Editing a minibinder against a DUF6673 domain-containing protein

The starting design is a 92-residue minibinder that lays its first and fourth helices against the largely helical surface of a DUF6673 domain-containing protein.

Target: MFIWNKEKYPFSILDADTMDKFNAEFVKMLGSLADYEKENSVDGKIYGKGIKEECKIIDAFFNEVLGEGVAEKMFGETYNLADRTSAVKKIYNLTERQLQEEKAKIKEIAKMATGDDKK

Starting binder: SSDEISEAIKVLAKVFENPGGFSEEKEKLLERALELIKEAEKNPKLEKMKDKIKEAAKELEEIIKAAKKGDYSEVIIELPDLAFALIRILAN

Co-folded model of the target and the binder:
Amino acid sequence: MFIWNKEKYPFSILDADTMDKFNAEFVKMLGSLADYEKENSVDGKIYGKGIKEECKIIDAFFNEVLGEGVAEKMFGETYNLADRTSAVKKIYNLTERQLQEEKAKIKEIAKMATGDDKK
Amino acid sequence: SSDEISEAIKVLAKVFENPGGFSEEKEKLLERALELIKEAEKNPKLEKMKDKIKEAAKELEEIIKAAKKGDYSEVIIELPDLAFALIRILAN
């Protein structure tokens, strides 16, 4: 479960289709942000239009990964880039936590099957 | 040009493409990204951002060192922040 502003969104990186989609869309999002800045930066300044476009790039990521319309539910009608980058960090950290927790469970099951678990 | 920074971001994104523990493949990707950031440090077109580029290189160096010591799980969560910092450097 991914949690944002007390709302829960179904998410498990341990699902094969979810893993493939998350990985592809995360790479695409970062590449699109980098390409946007390279093509549209003027004198090292970012303007409100630039913030809005980067918010849209991040919103597309969440809609592809969590489902259509999810970015609107998460962020509403606002274009706050800091909220969006915080949400990206949070879902990425969730993927790592889910993988580590599953590895720990597999190790525990293996110990139980071999009788090495000290109980 | 900012091609070094843009490529470094894309290389770091490939680390995210393979979630899980530290590996030889991830070490190569992180080292390549560091090489690109250090090349950008020497780029005169990026002189205005040189201090921020140096800071990014130092942060990535410390992440690589920690990963080699077995602390990858603790430090990998800092890579998205580094990627976003590099995107901001491209703005200059």
């Amino acid at each position: 479960m991914f949690i944002w502003n007390k709302e829960k969104y179904p998410f498990s990186i341990l699902d094969a289709d979810t893993m493939d989609k998350f990985n592809a869309e995360f790479v695409k999002m970062l590449g699109s942000l980098a390409d946007y800045e390279k093509e549209n930066s003027v004198d090292g300044k970012i303007y409100g239009k630039g913030i809005k476009e980067e918010c849209k790039i991040i919103d597309a990521f969440f809609n592809e990964v969590l489902g259509e319309g999810v970015a609107e539910k998460m962020f509403g009608e606002t274009y706050n880039l800091a909220d969006r980058t915080s949400a990206v960090k949070k879902i990425y950290n969730l993927t790592e936590r889910q993988l580590q927790e599953e590895k720990a469970k597999i190790k525990e099951i293996a110990k139980m099957a071999t009788g090495d678990d000290k109980k | 040009s900012s091609d070094e920074i843009s490529e470094a971001i894309k290389v770091l994104a490939k680390v995210f493409e393979n979630p899980g523990g530290f590996s030889e493949e991830k070490e190569k990707l992180l080292e390549r990204a560091l090489e690109l950031i250090k090349e950008a440090e020497k780029n005169p077109k990026l002189e205005k951002m040189k201090d921020k580029i140096k800071e990014a290189a130092k942060e990535l160096e410390e992440i690589i060192k920690a990963a080699k010591k077995g602390d990858y799980s603790e430090v990998i969560i800092e890579l998205p922040d580094l990627a976003f910092a590099l995107i901001r450097i491209l703005a200059n």

The binder's Phe16, Phe84 and Ile87 cover hydrophobic target residues, while its Asp81 and Arg88 form salt bridges. All structures and binding outcomes here are computer predictions, not measurements. Each round edits the best binder so far, called the parent.

Q: Binder Ile77, in helix 4, rests on target Asn93. With Ile77 to Asp, is predicted binding tightened or loosened?

A: Tightened, and greatly. Asp77 forms a salt bridge and a backbone hydrogen bond with target Lys89. In this setting, an acid probably makes better use of the nearby positive charge. This becomes the parent.

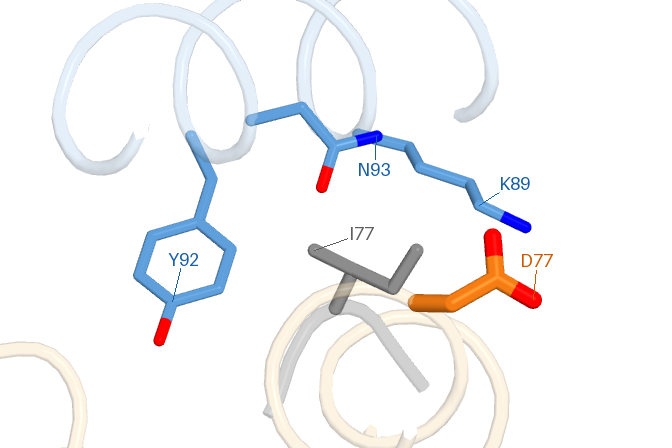
Ile77 to Asp near Lys89, Tyr92 and Asn93, with the old side chain gray, the new one orange and target residues blue. Dashes in these pictures mark polar contacts in a single prediction; the text follows the consensus of the predictions, so the two can differ.

Q: Binder Glu17, in helix 1, lies against target Asn23 and Val27. How does Glu17 to Tyr stack up against the parent on predicted binding?

A: Far behind it. Tyr17 keeps Asn23 but loses Val27, perhaps because a rigid ring cannot settle against both.

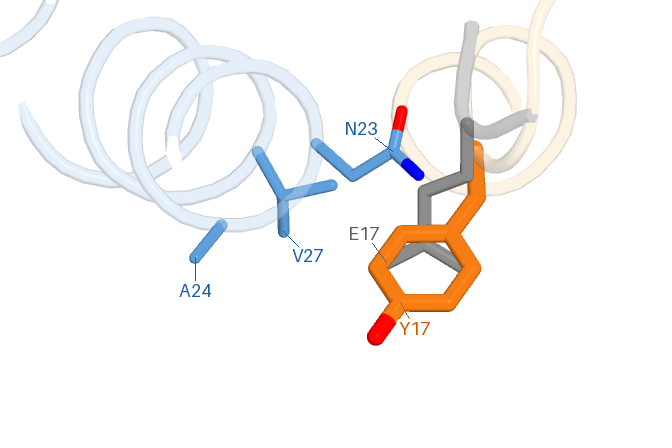
Glu17 to Tyr near target Asn23, Ala24 and Val27.

Q: Binder Asp81, in helix 4, forms a salt bridge with target Lys89. What is the modelled effect of Asp81 to Asn?

A: Strongly unfavourable. Asn81 hydrogen bonds to the lysine, but the charge pairing is gone. Since the side chains are similar in size, charge is probably what matters.

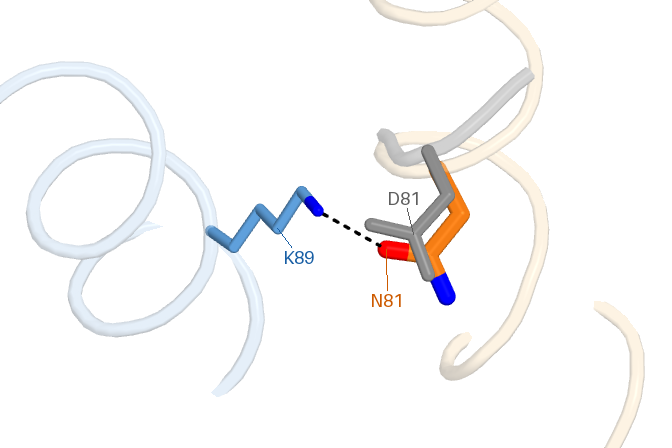
Asp81 to Asn beside target Lys89.

Q: Binder Pro80, in helix 4, contacts target Lys89 and Tyr92, while Ala91, in the closing loop, grazes target Glu37, Ser41 and Gly44. Say we make Pro80 to Ile and Ala91 to Gly. Is a gain, a loss or no real change expected?

A: A gain. Both positions keep their partners, and binder Asp77 now packs against Lys89 and hydrogen bonds to target Asn93. Isoleucine may offer more hydrophobic surface and a more regular helix, though this round cannot separate the edits. Both pass into the new parent.

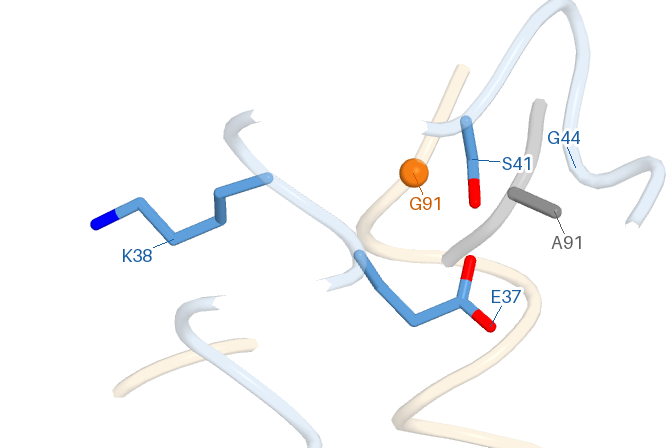
Ala91 to Gly near target Glu37, Lys38, Ser41 and Gly44.

Q: Binder Ile80 sits on target Lys89 and Tyr92, and Phe84, a turn along, on target Leu33, Thr85 and Val88. Do Ile80 to Leu and Phe84 to Val improve the modelled fit?

A: No, predicted binding worsens sharply. Leu80 adds target Phe26, but Val84 only brushes Thr85. Space left by the missing ring is the likelier cause, although neither edit is tested alone.

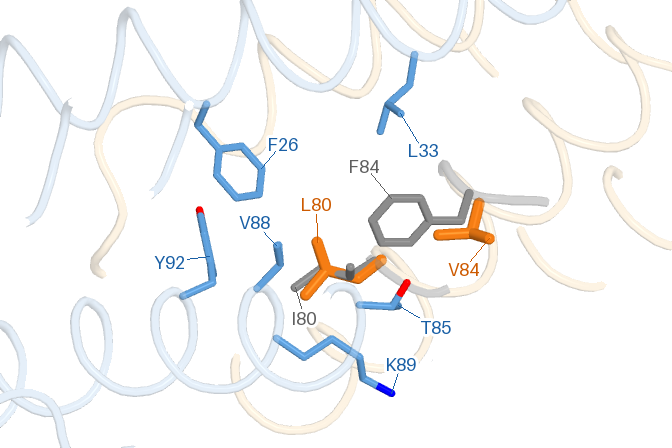
Ile80 to Leu and Phe84 to Val among target Phe26, Leu33, Thr85, Val88, Lys89 and Tyr92.

Q: Binder Phe16, in helix 1, packs against target Phe26, Leu30 and Tyr92, and binder Asp81 pairs with target Lys89. What do Phe16 to Leu and Asp81 to Arg do to predicted binding strength?

A: It decreases. Leu16 loses Leu30, and Arg81 finds no lasting partner. Reduced hydrophobic cover and a positive charge near the lysine could each contribute.

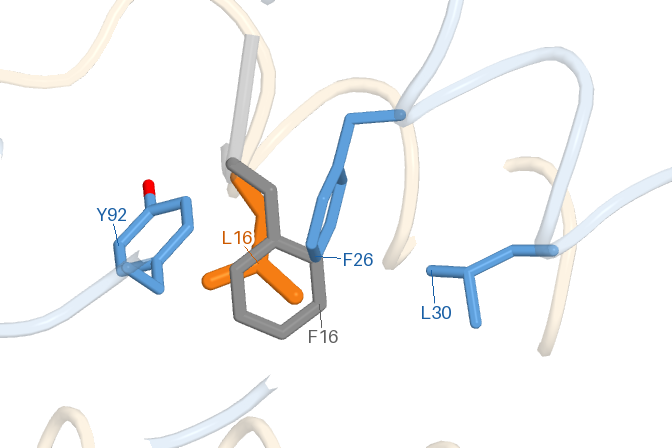
Phe16 to Leu beside target Phe26, Leu30 and Tyr92.

Q: Binder Ile80 leans on target Lys89 and Tyr92. With Ile80 to Asp, is predicted binding tightened or loosened?

A: Loosened considerably. Asp80 touches Lys89 without a salt bridge and loses Tyr92, while binder Arg88 loses both its salt bridges. Despite the nearby lysine, this spot appears to need a nonpolar side chain.

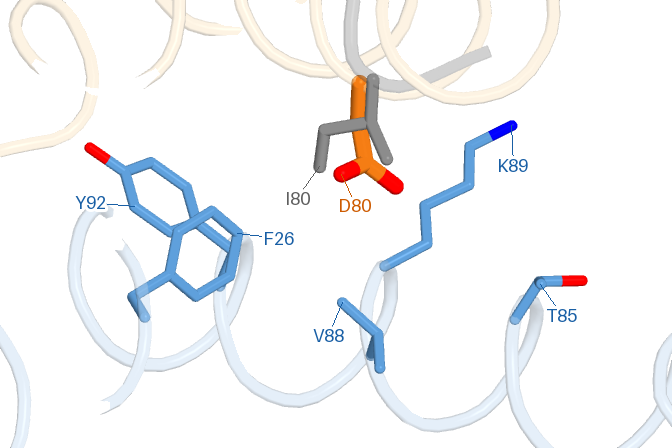
Ile80 to Asp among target Phe26, Thr85, Val88, Lys89 and Tyr92.

Q: Binder Glu17 spans target Asn23 and Val27. How does Glu17 to Lys compare with the parent in the model?

A: Roughly level, so the parent stays. Lys17 keeps both contacts despite its opposite charge, suggesting that a long, flexible side chain matters more than charge here.

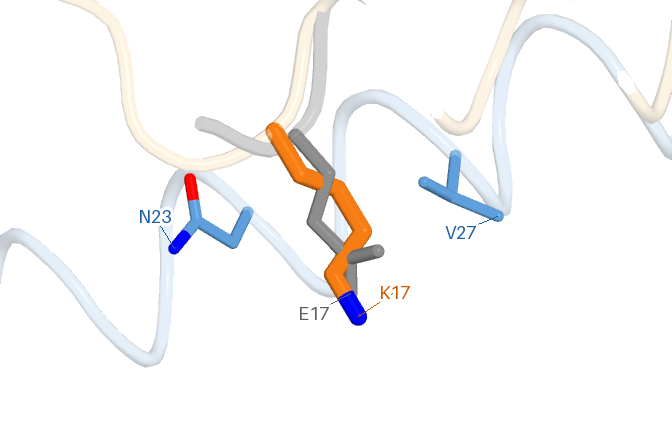
Glu17 to Lys beside target Asn23 and Val27.

Q: Asn92, the binder's last residue, skims target Ser41 and Gly44. What is the predicted effect of Asn92 to Lys?

A: Neutral, and the edit is not kept. Lys92 packs against Gly44 but forms no salt bridge, and this loop contact is probably too peripheral to matter.

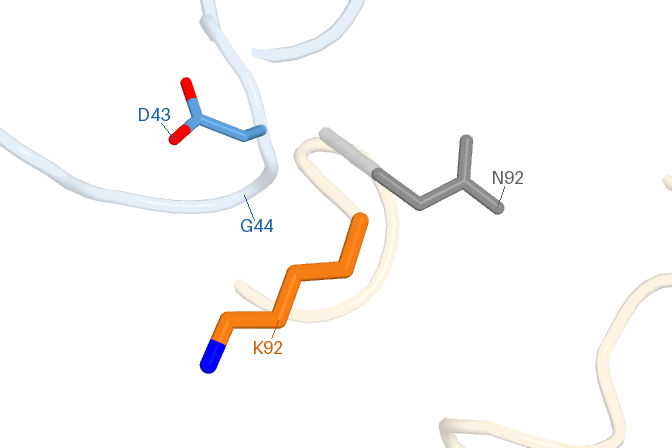
Asn92 to Lys near target Asp43 and Gly44.

Q: Binder Asn18, in a loop, lightly touches target Asn23, while binder Asp77 contacts target Lys89 and Asn93. Say we make Asn18 to Val and Asp77 to Ser. Is a gain, a loss or no real change predicted?

A: A large loss. Ser77 keeps the hydrogen bond to Asn93 but no longer reaches Lys89. Val18 remains marginal, yet its neighbours Glu17 and Pro19 each lose a target contact, so a disturbed loop may share the blame.

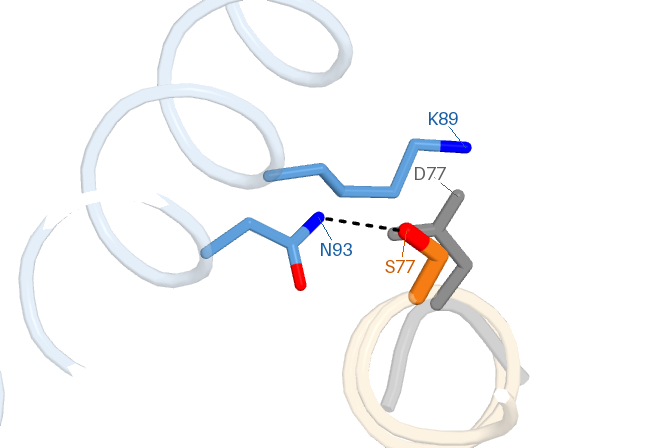
Asp77 to Ser near target Lys89 and Asn93.

Q: Binder Phe16 nestles among target Phe26, Leu30 and Tyr92, and Glu17 lies on target Asn23 and Val27. Do Phe16 to His and Glu17 to Asp improve modelled complementarity?

A: No, predicted binding is much worse. His16 trades Phe26 and Leu30 for target Phe22 and Thr95, and Asp17 hydrogen bonds to Asn23 but loses Val27. Binder Gly20 and Gly21 lose their backbone hydrogen bonds to target Glu96. The polar ring may suit this hydrophobic patch poorly, though both edits could contribute.

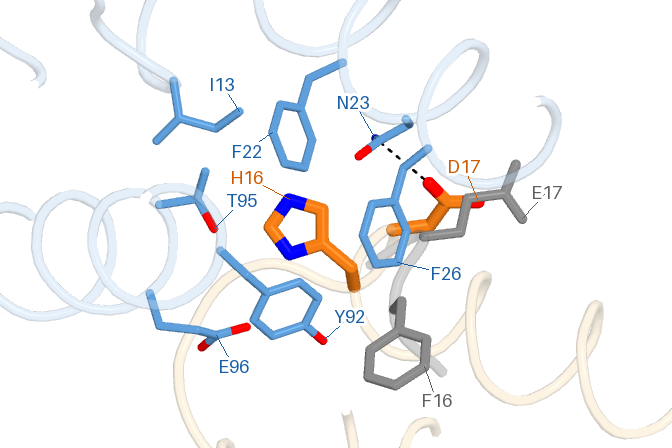
Phe16 to His and Glu17 to Asp near target Phe22, Asn23, Phe26, Tyr92 and Thr95.

Q: Binder Ile87, in helix 4, covers target Leu33, Ala34 and Glu37, while Gly91 hardly meets the target. How do Ile87 to Thr and Gly91 to Met affect computed binding strength?

A: It falls steeply. Met91 reaches target Glu37, Ile46 and Glu54, but Thr87 only grazes Leu33 and Glu37. Either lost hydrophobic packing at 87 or crowding at 91 could be responsible.

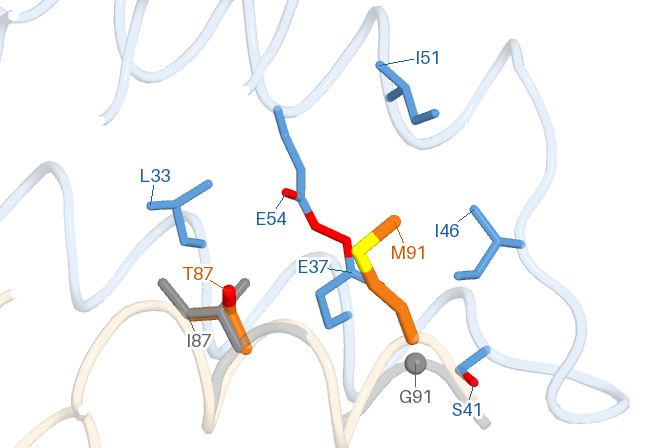
Ile87 to Thr and Gly91 to Met near target Leu33, Glu37, Ile46 and Glu54, with the old binder laid onto the new pose.

Q: Binder Phe16 contacts target Phe26, Leu30 and Tyr92, and Ile76, in helix 4, contacts target Tyr92 and Glu96. With Phe16 to Tyr and Ile76 to Leu, is predicted binding tightened or loosened?

A: Loosened. Tyr16 keeps the packing but loses a backbone hydrogen bond to Tyr92, and Leu76 exchanges Tyr92 for target Asn93. A looser hold on that tyrosine may explain the result.

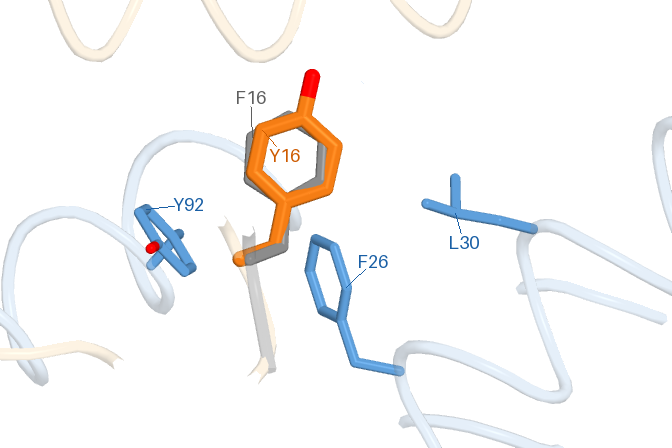
Phe16 to Tyr beside target Phe26, Leu30 and Tyr92.

Q: Binder Glu17 rests on target Asn23 and Val27. How does Glu17 to Asp, by itself, stack up on predicted binding?

A: Behind the parent. Asp17 touches Val27 and makes a backbone hydrogen bond with Asn23, while distant binder Arg88 loses its salt bridges. The shorter side chain may shift the pose, but the local contacts offer no clear explanation.

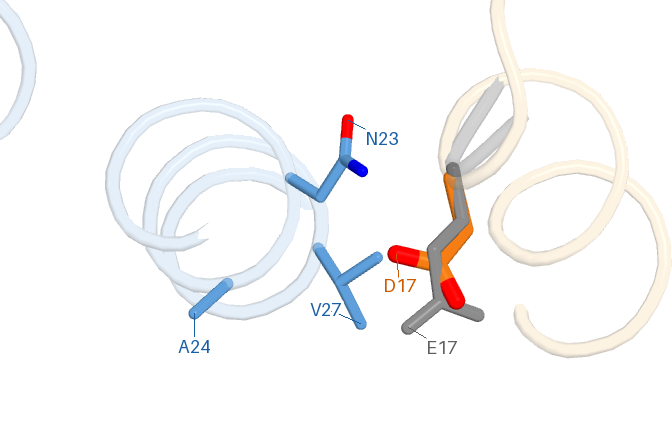
Glu17 to Asp near target Asn23, Ala24 and Val27.

Q: Binder Phe16 sits against target Phe26, Leu30 and Tyr92, and Asp77 against target Lys89 and Asn93. What is the modelled effect of Phe16 to Tyr with Asp77 to Gln?

A: Unfavourable. Tyr16 keeps all those contacts, while Gln77 hydrogen bonds to the Lys89 backbone and loses Asn93. Both Tyr16 variants trail the parent, hinting that the hydroxyl is unwelcome, but each carries a second edit.

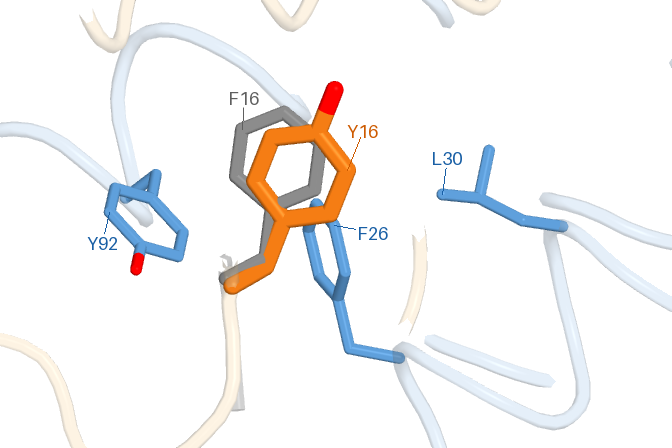
Phe16 to Tyr among target Phe26, Leu30 and Tyr92.

Q: Binder Asp77 touches target Lys89 and Asn93, and Gly91 brushes target Glu37, Ser41 and Gly44. Say we make Asp77 to Ile and Gly91 to Ala, restoring the starting residues. Is a gain, a loss or no real change expected?

A: No real change, so the parent stays. Ile77 packs against both partners, and Ala91 contacts target Glu37, Ser41 and Ile46. This variant differs from the start only by Ile80, suggesting that Ile80 supplies much of the benefit and makes Asp77 less necessary.

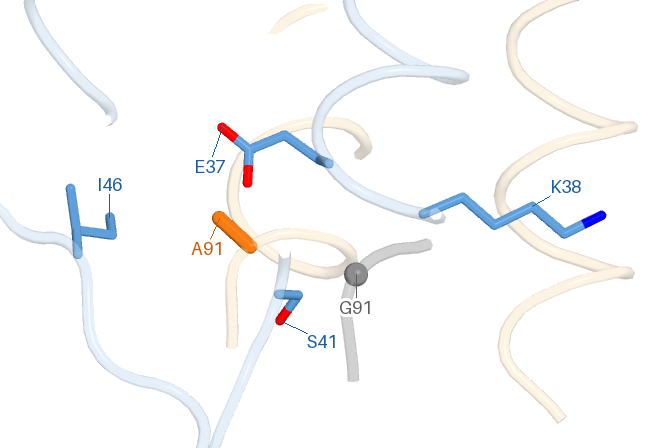
Gly91 to Ala near target Glu37, Lys38, Ser41 and Ile46.

Q: Binder Ser6, in helix 1, just reaches target Lys38, and Ile80 lies on target Lys89 and Tyr92. Do Ser6 to Glu and Ile80 to Val improve the modelled fit?

A: No, predicted binding is about the same, and neither is kept. Glu6 gains a salt bridge with Lys38 but approaches the like-charged target Asp35, effects that may cancel. Val80 retains both contacts, so a smaller branched hydrophobe seems tolerable.

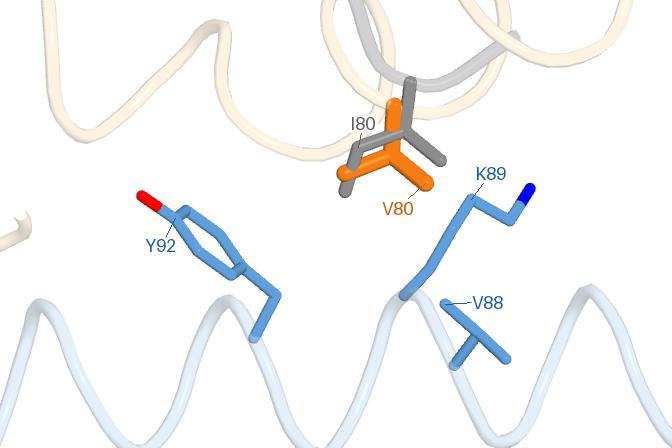
Ile80 to Val beside target Val88, Lys89 and Tyr92.

Q: Binder Asp81 pairs with target Lys89, and Leu90, late in helix 4, packs against target Ala34 and Lys38. How do Asp81 to Asn and Leu90 to Phe affect predicted binding strength?

A: It drops sharply. Phe90 keeps the same partners, while Asn81 again trades the salt bridge for a hydrogen bond. That edit was costly alone and could account for this loss.

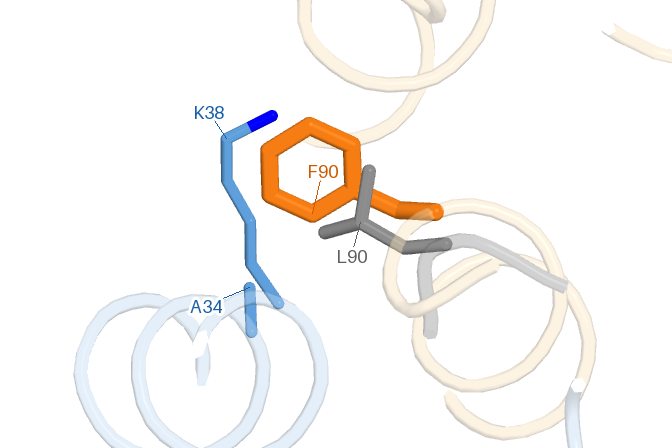
Leu90 to Phe beside target Ala34 and Lys38.

The best design is the one from round 4, carrying Ile77 to Asp, Pro80 to Ile and Ala91 to Gly. It is predicted to bind far better than the start, with a confidently modelled interface.

Final binder: SSDEISEAIKVLAKVFENPGGFSEEKEKLLERALELIKEAEKNPKLEKMKDKIKEAAKELEEIIKAAKKGDYSEVIDELIDLAFALIRILGN

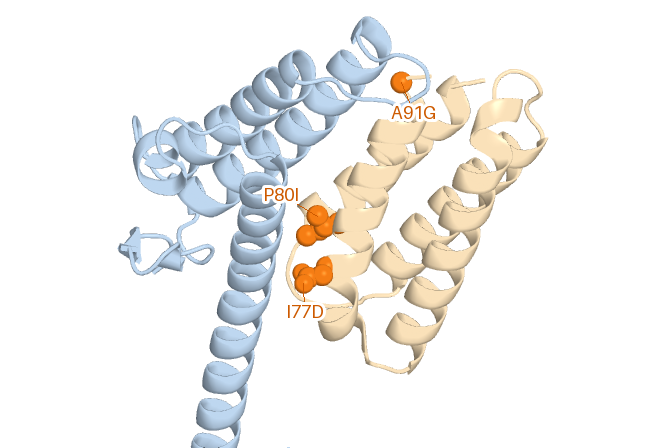
The final complex, with the target pale blue, the binder pale orange and side chains that differ from the start as orange spheres.

The predictions favour a hydrophobic centre bordered by matched charges. The best-supported choices are a branched hydrophobe at binder position 80, against target Tyr92, and an acid at 81, paired with target Lys89. Position 17 prefers a long, flexible side chain of either charge. On evidence from paired edits, binder Phe16 should stay over target Phe26, Leu30 and Tyr92, with binder Phe84 and Ile87 covering the patch around target Leu33.

Position 77 accepts Asp, or apparently Ile once Ile80 is present, and 91 accepts Gly or Ala. Binder Arg88, which pairs with target Glu37 and Glu54, and the loop at 19 to 21, which meets target Glu96, also form part of the interface but were never edited. The predictions discourage an acid at 80, loss of the acid at 81, Tyr or Asp at 17 and, less certainly, smaller or more polar side chains at 16, 84 and 87.